The target is a DUF1573 domain-containing protein from a Flavobacteriales bacterium.

Target sequence: MRNILFILTLISLISCQKSDKGITNSLIESGASITVIGNEIIDFGEVTEGEKVDVEFKLKNTGKGDLIISKASASCGCTQLQYPKDIIKEGGVDVLNVTFDSKGRLGKQTKKITIVSNATPNLKILTIKGTVLPFQN

Starting nanobody binder (both chains are numbered sequentially): QVKLQESGGGLVQPGGSLRLSCASSVPVSSLRDIGWYRQAPGKQRELVAGIRGDGSTKYADSVKGRFTISRDDAKNTVFLQMNSLTTEDTAVYYCNALLKRGTVSYDYWGQGTQVTVSS

Co-folded model of the target and the binder:
Amino acid sequence: MRNILFILTLISLISCQKSDKGITNSLIESGASITVIGNEIIDFGEVTEGEKVDVEFKLKNTGKGDLIISKASASCGCTQLQYPKDIIKEGGVDVLNVTFDSKGRLGKQTKKITIVSNATPNLKILTIKGTVLPFQN
Amino acid sequence: QVKLQESGGGLVQPGGSLRLSCASSVPVSSLRDIGWYRQAPGKQRELVAGIRGDGSTKYADSVKGRFTISRDDAKNTVFLQMNSLTTEDTAVYYCNALLKRGTVSYDYWGQGTQVTVSS
Repeated sequence: MRNILFILTLISLISCQKSDKGITNSLIESGASITVIGNEIIDFGEVTEGEKVDVEFKLKNTGKGDLIISKASASCGCTQLQYPKDIIKEGGVDVLNVTFDSKGRLGKQTKKITIVSNATPNLKILTIKGTVLPFQN
Repeated sequence: QVKLQESGGGLVQPGGSLRLSCASSVPVSSLRDIGWYRQAPGKQRELVAGIRGDGSTKYADSVKGRFTISRDDAKNTVFLQMNSLTTEDTAVYYCNALLKRGTVSYDYWGQGTQVTVSS
């Protein structure tokens, strides 16, 4: 019985496994793609503490397939989001609204918005930035 | 930054008239919207009248024909002429302005002025 050759084939299988502690992506990939019309970073300039600022991001589906945004989140609770809940068809445009409350937030501000979707890539990062000045007189 | 200062509130008898003013720290022609809201005790704040940068106006149904909004661009001031007042017009009146710069909008409020209609 010549079973000694099977040991050599097992060694080659082991060498193929070296990099595979890899992450399994559970998100279903689609043909959809998010393109921001305008800037992905919006500077709201200077505001006085206590003022609220509303920022629009226009999102276009530039891919082939329906775009579905499953989640949008912000880096702080001072930021409220309204994001598209309906399907965005191929070539469709919809709006993500960001409201920043400057109360208690003096100085330079940078807030990141993370969009989770069925697009490729699945994550899109948007940014608002600006400066909050103290109330004077 | 936009600062708004209301004036002209006070006590008036039913059937009387009152004129409110809202002074703006910026040209009123540069604002997308400027106008008046009111809040009676125990009620939600409601739109009364508004004027856009292009001069177009809008009114709440409850004040049409009695109230007139206008502006004086040289004085950076918006006015609310209130005629035929009733006790139901008693409220704090607030000036409100919306500034739009590209994709960014800024919302500003005055501190309010009291209007009391009482016999």

All structures and effects on binding described here are computed predictions, not measurements.

## Mutant 1: D107W

What happens when D107, in the binder's CDR3 loop, becomes tryptophan?

Result: The modelled interaction gets stronger. D107 only grazes target K52, whereas W107 packs against it, makes a backbone-to-backbone hydrogen bond with it and also hydrogen-bonds to target D54. Removing a negative charge near D54 may help too. This mutant becomes the parent, the best design so far, on which the next edit is made.

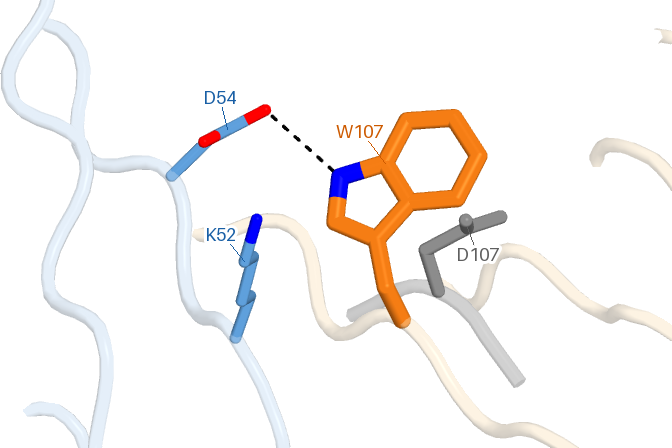
D107W beside target K52 and D54, with the old side chain gray, the new one orange and target residues blue. Only one of the repeated predictions is pictured each time, with dashes for its possible hydrogen bonds; a bond that most other predictions lack is treated as absent in the text.

## Mutant 2: S105R

Binder S105, also in CDR3, pairs its backbone with that of target D54. How does arginine fare here?

Result: The modelled interaction gets weaker. R105 keeps the backbone bond and adds packing and a salt bridge with D54, so the contacts do not explain the loss. The parent keeps serine.

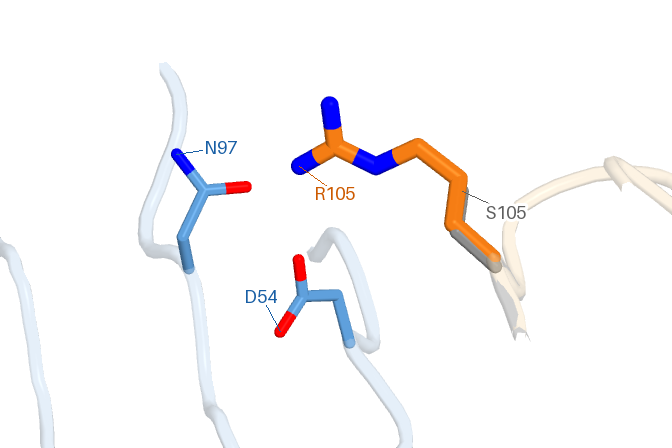
S105R with target D54 and N97.

## Mutant 3: Y108I

What does isoleucine do in place of the binder's CDR3 residue Y108?

Result: It weakens the modelled interaction. The tyrosine rests against target E51, which I108 hardly reaches. The binder's framework residue Q111 gains contact with target F135, but this apparently does not compensate. The edit is dropped.

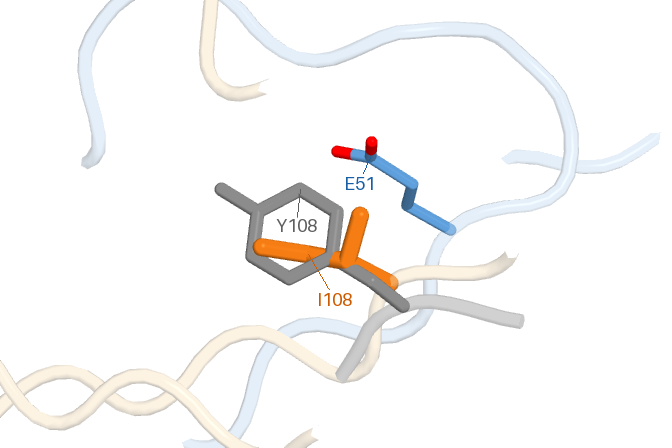
Y108I with target E51.

## Mutant 4: V104T and Y106D

What if two CDR3 residues of the binder, V104 and Y106, become threonine and aspartate together?

Result: The modelled interaction gets much weaker, and no reliable binding arrangement emerges. In the parent, V104 lies against target F44 and V55, while Y106 contacts target F44, V47 and V53 and hydrogen-bonds to the F44 backbone. More polar side chains probably suit this hydrophobic patch poorly, though the edits cannot be judged separately. Neither is kept.

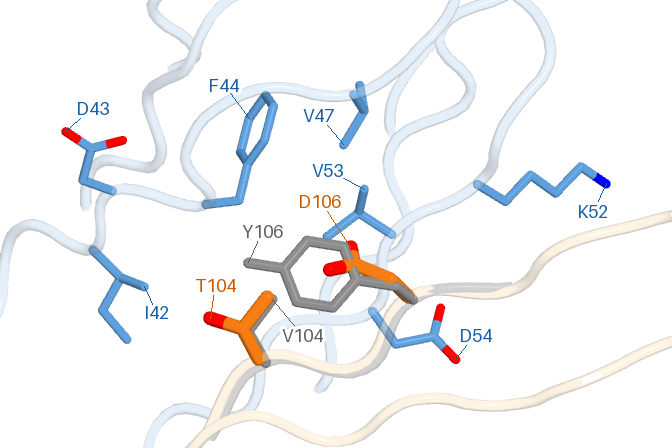
V104T and Y106D laid onto the parent's pose, with target residues including F44, V47 and V53.

## Mutant 5: S105K

How does lysine compare with serine at binder position 105?

Result: The modelled interaction is weaker with lysine. K105 retains the backbone bond to target D54 but adds nothing, and binder V104 loses contact with target F44. As with arginine, a long positive side chain brings no predicted benefit, despite the acidic partner. Serine stays.

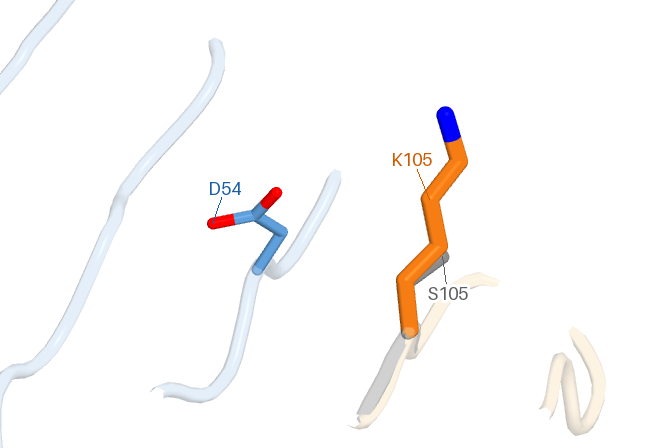
S105K with target D54.

## Mutant 6: Y108V

What follows from placing valine at binder position 108?

Result: The modelled interaction weakens sharply, leaving no trustworthy pose from which to read contacts. Like isoleucine, valine is hydrophobic and branched close to the backbone, and it may be a poor replacement for tyrosine against the charged target E51. The parent is unchanged.

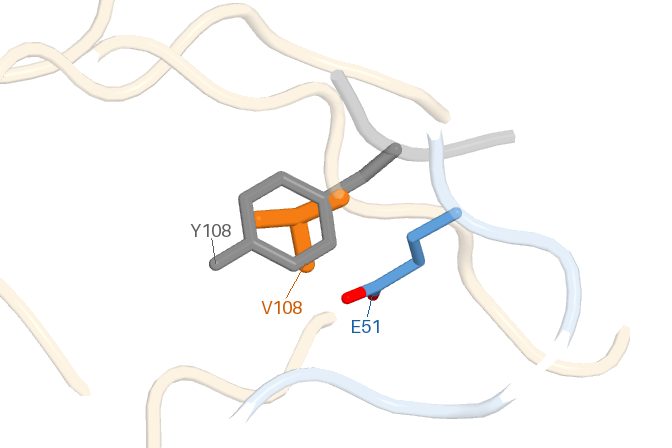
Y108V with target E51.

## Mutant 7: V104P

What is the effect of proline at binder position 104?

Result: The modelled interaction becomes far weaker, and the binder cannot be placed with confidence. V104 packs against target F44 and V55 and sits between binder residues whose backbones pair with target E56 and D54. Proline restricts the backbone and lacks an amide hydrogen, so it may distort this strand-like pairing. Valine is retained.

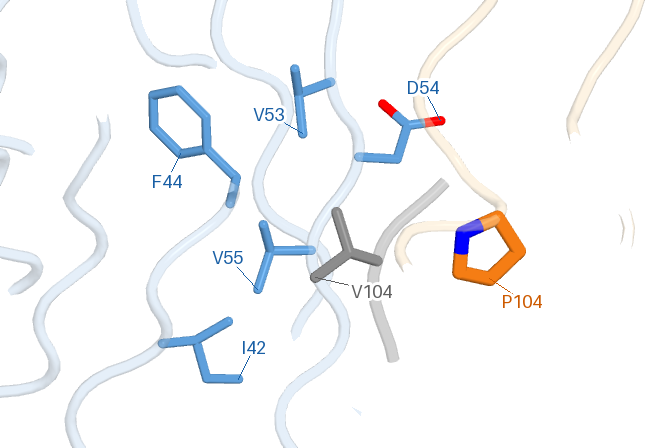
V104P laid onto the parent's pose, with target residues including F44, D54 and V55.

## Mutant 8: Y108S

How does the binder respond to serine at position 108?

Result: Its modelled interaction gets stronger. Tyrosine only packs against target E51, while S108 both packs against it and hydrogen-bonds to it. Binder Q111 gains contact with target F135, and binder V104 loses target F44. The Q111 contact also appeared with isoleucine, so the new hydrogen bond is the likelier explanation. This mutant is the new parent.

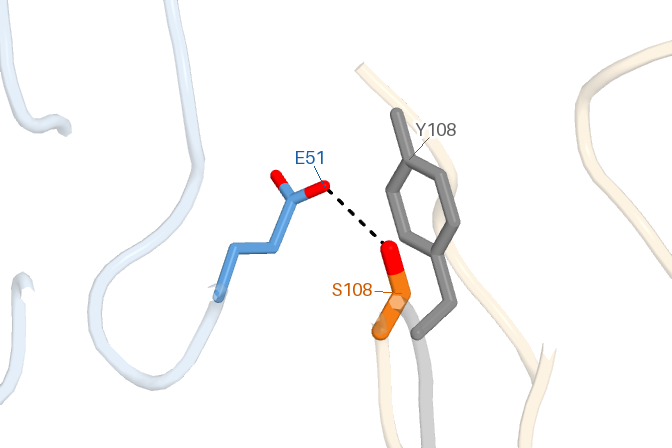
Y108S with target E51.

## Mutant 9: T103W

Binder T103, in CDR3, lies against target E56 and pairs with its backbone. What does tryptophan do here?

Result: The modelled interaction weakens. W103 keeps the backbone bond but trades packing on E56 for packing on target I42 and K58. The bulky ring may fit less well than a compact side chain resting on E56. The edit is discarded.

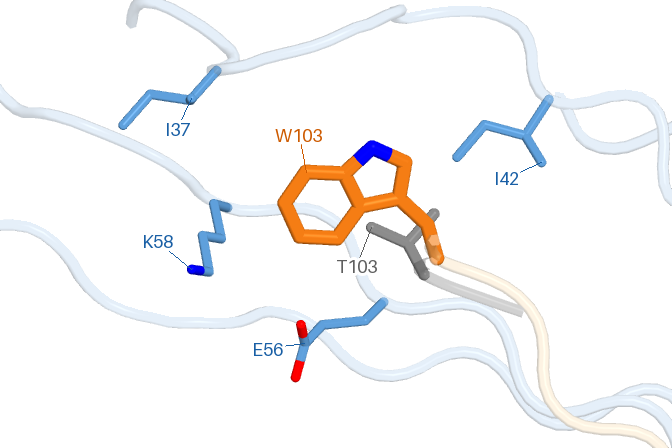
T103W with target I37, I42, E56 and K58.

## Mutant 10: Y106F

What happens when binder Y106 becomes phenylalanine, the same ring without its hydroxyl?

Result: A much weaker modelled interaction follows. F106 still packs against target F44, V47 and V53, but the hydrogen bond to the F44 backbone is gone. With so little else altered, that bond appears to be a key anchor. Tyrosine stays.

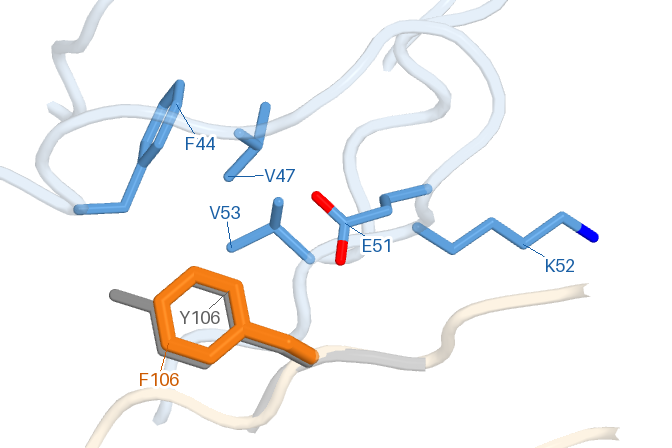
Y106F with target residues including F44, V47 and V53.

## Mutant 11: T103V and W107E

How does the binder fare with valine at 103 and glutamate at 107 together?

Result: The modelled interaction grows stronger. V103 keeps threonine's packing and backbone bond with target E56 and adds contact with target I42, plausibly because a methyl group suits that hydrophobic neighbour better than a hydroxyl. E107 keeps the backbone bond to target K52 but loses tryptophan's hydrogen bond to target D54. Neither edit is tested alone, so the credit cannot be divided. Both pass into the new parent.

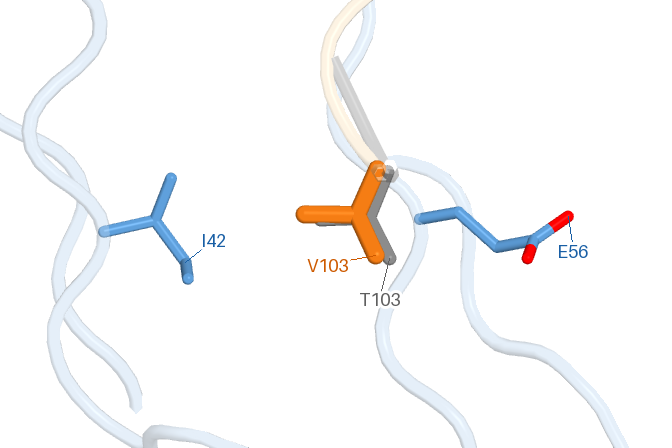
T103V with target I42 and E56.

## Mutant 12: E107H

What does histidine do in place of binder E107?

Result: The modelled interaction gets weaker. H107 preserves the backbone bond to target K52, adds packing on it and hydrogen-bonds to target D54. These contacts resemble those tryptophan first made, and they do not account for the decline. The parent keeps glutamate.

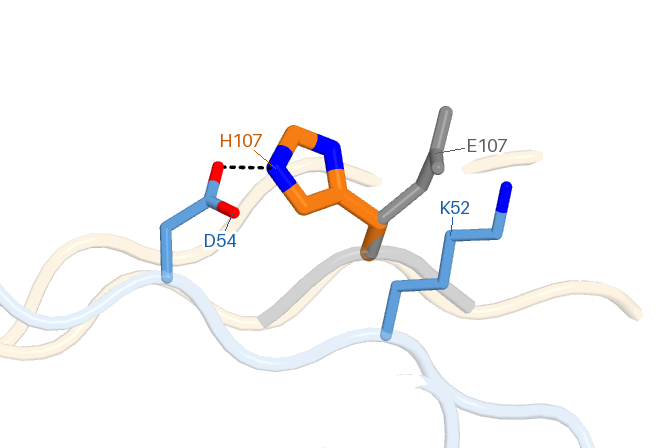
E107H with target K52 and D54.

## Mutant 13: Y106R

How does arginine compare with tyrosine at binder position 106?

Result: It makes the modelled interaction far weaker. R106 hydrogen-bonds to the backbone of target E46, forms a salt bridge with target E51 and still touches target V47, but gives up target V53 and both the packing and the bond with target F44. Binder V104 shifts from target V55 to F44, and binder S108 stops packing on E51. The new polar contacts seem unable to replace the tyrosine anchor, and the edit is dropped.

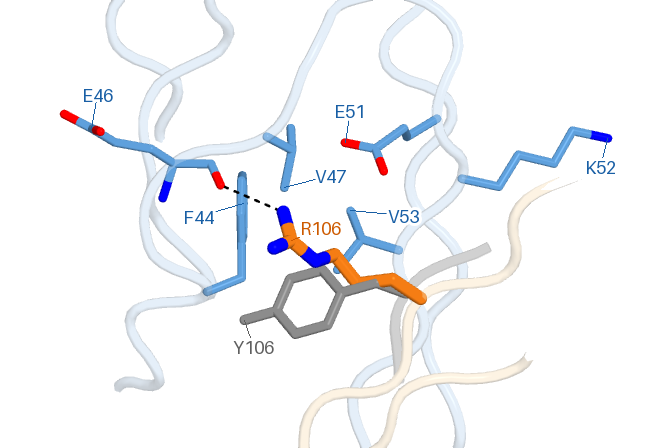
Y106R with target residues including F44, E46, V47, E51 and V53.

## Mutant 14: S105D

What if binder S105 becomes aspartate?

Result: The modelled interaction is much weaker, with no dependable pose. Serine's backbone pairs with target D54, so an aspartate here would bring two negative charges close together and may disrupt the pairing. Since positive residues also fare worse, a small neutral one seems to fit best. Serine remains.

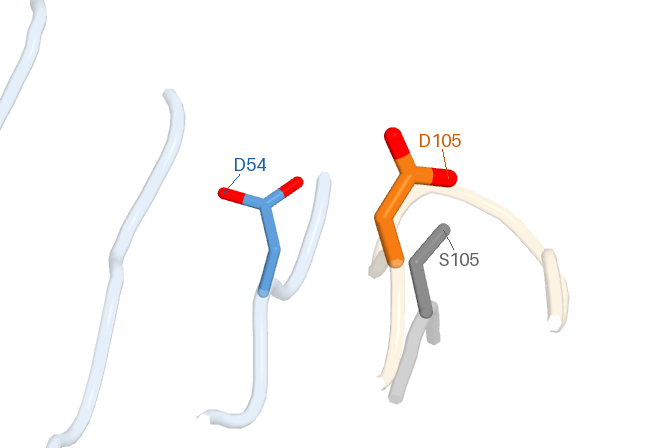
S105D laid onto the parent's pose, with target D54.

## Mutant 15: V104W

What comes of tryptophan at binder position 104?

Result: The modelled interaction weakens greatly, and no convincing complex is predicted. The parent's V104 packs against target V55, in a space that may be too tight for so large a ring. The parent is unchanged.

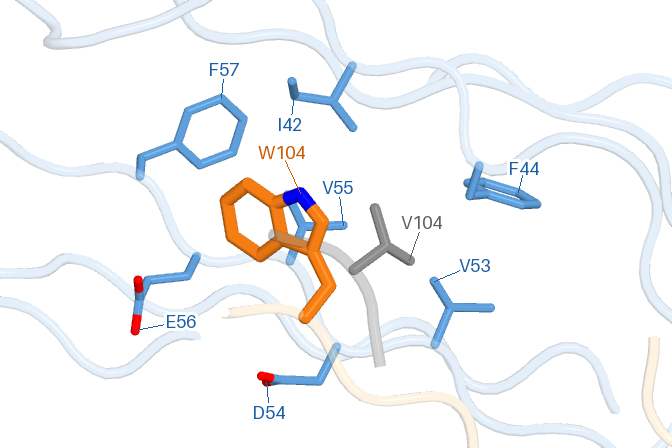
V104W laid onto the parent's pose, with target residues including I42, F44 and V55.

## What this target wants

The best design is mutant 11, which differs from the start by T103V, D107E and Y108S. Its interface is confidently predicted, and its modelled interaction is much stronger than that of the starting design.

Final sequence: QVKLQESGGGLVQPGGSLRLSCASSVPVSSLRDIGWYRQAPGKQRELVAGIRGDGSTKYADSVKGRFTISRDDAKNTVFLQMNSLTTEDTAVYYCNALLKRGVVSYESWGQGTQVTVSS

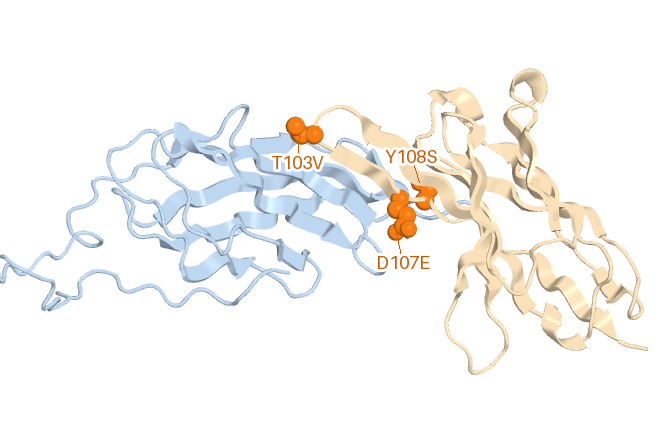
The final complex, with the target pale blue, the binder pale orange and side chains that differ from the start as orange spheres.

The predictions favor a CDR3 that runs along a target strand, with binder positions 103, 105 and 107 pairing their backbones with target E56, D54 and K52. The framework adds contacts at the edges: binder Q1 with target E46 and E51, binder V2 with E51, and binder Q111 with target F135.

Between the backbone pairs, the predictions favor valine at binder 104, against target V55, and tyrosine at 106, with its ring on target F44, V47 and V53 and its hydroxyl bonded to the F44 backbone. They prefer serine at binder 105, and serine again at 108, where it hydrogen-bonds to target E51. The best combination tried has a compact valine at binder 103, against target I42 and E56, and glutamate at 107, although 107 also accommodates tryptophan.

On these predictions, the binder should avoid tryptophan at 103, proline or tryptophan at 104, charge at 105, loss of the tyrosine at 106 and branched hydrophobic residues at 108. Extra contacts, even salt bridges to this acidic surface, do not reliably strengthen the modelled interaction.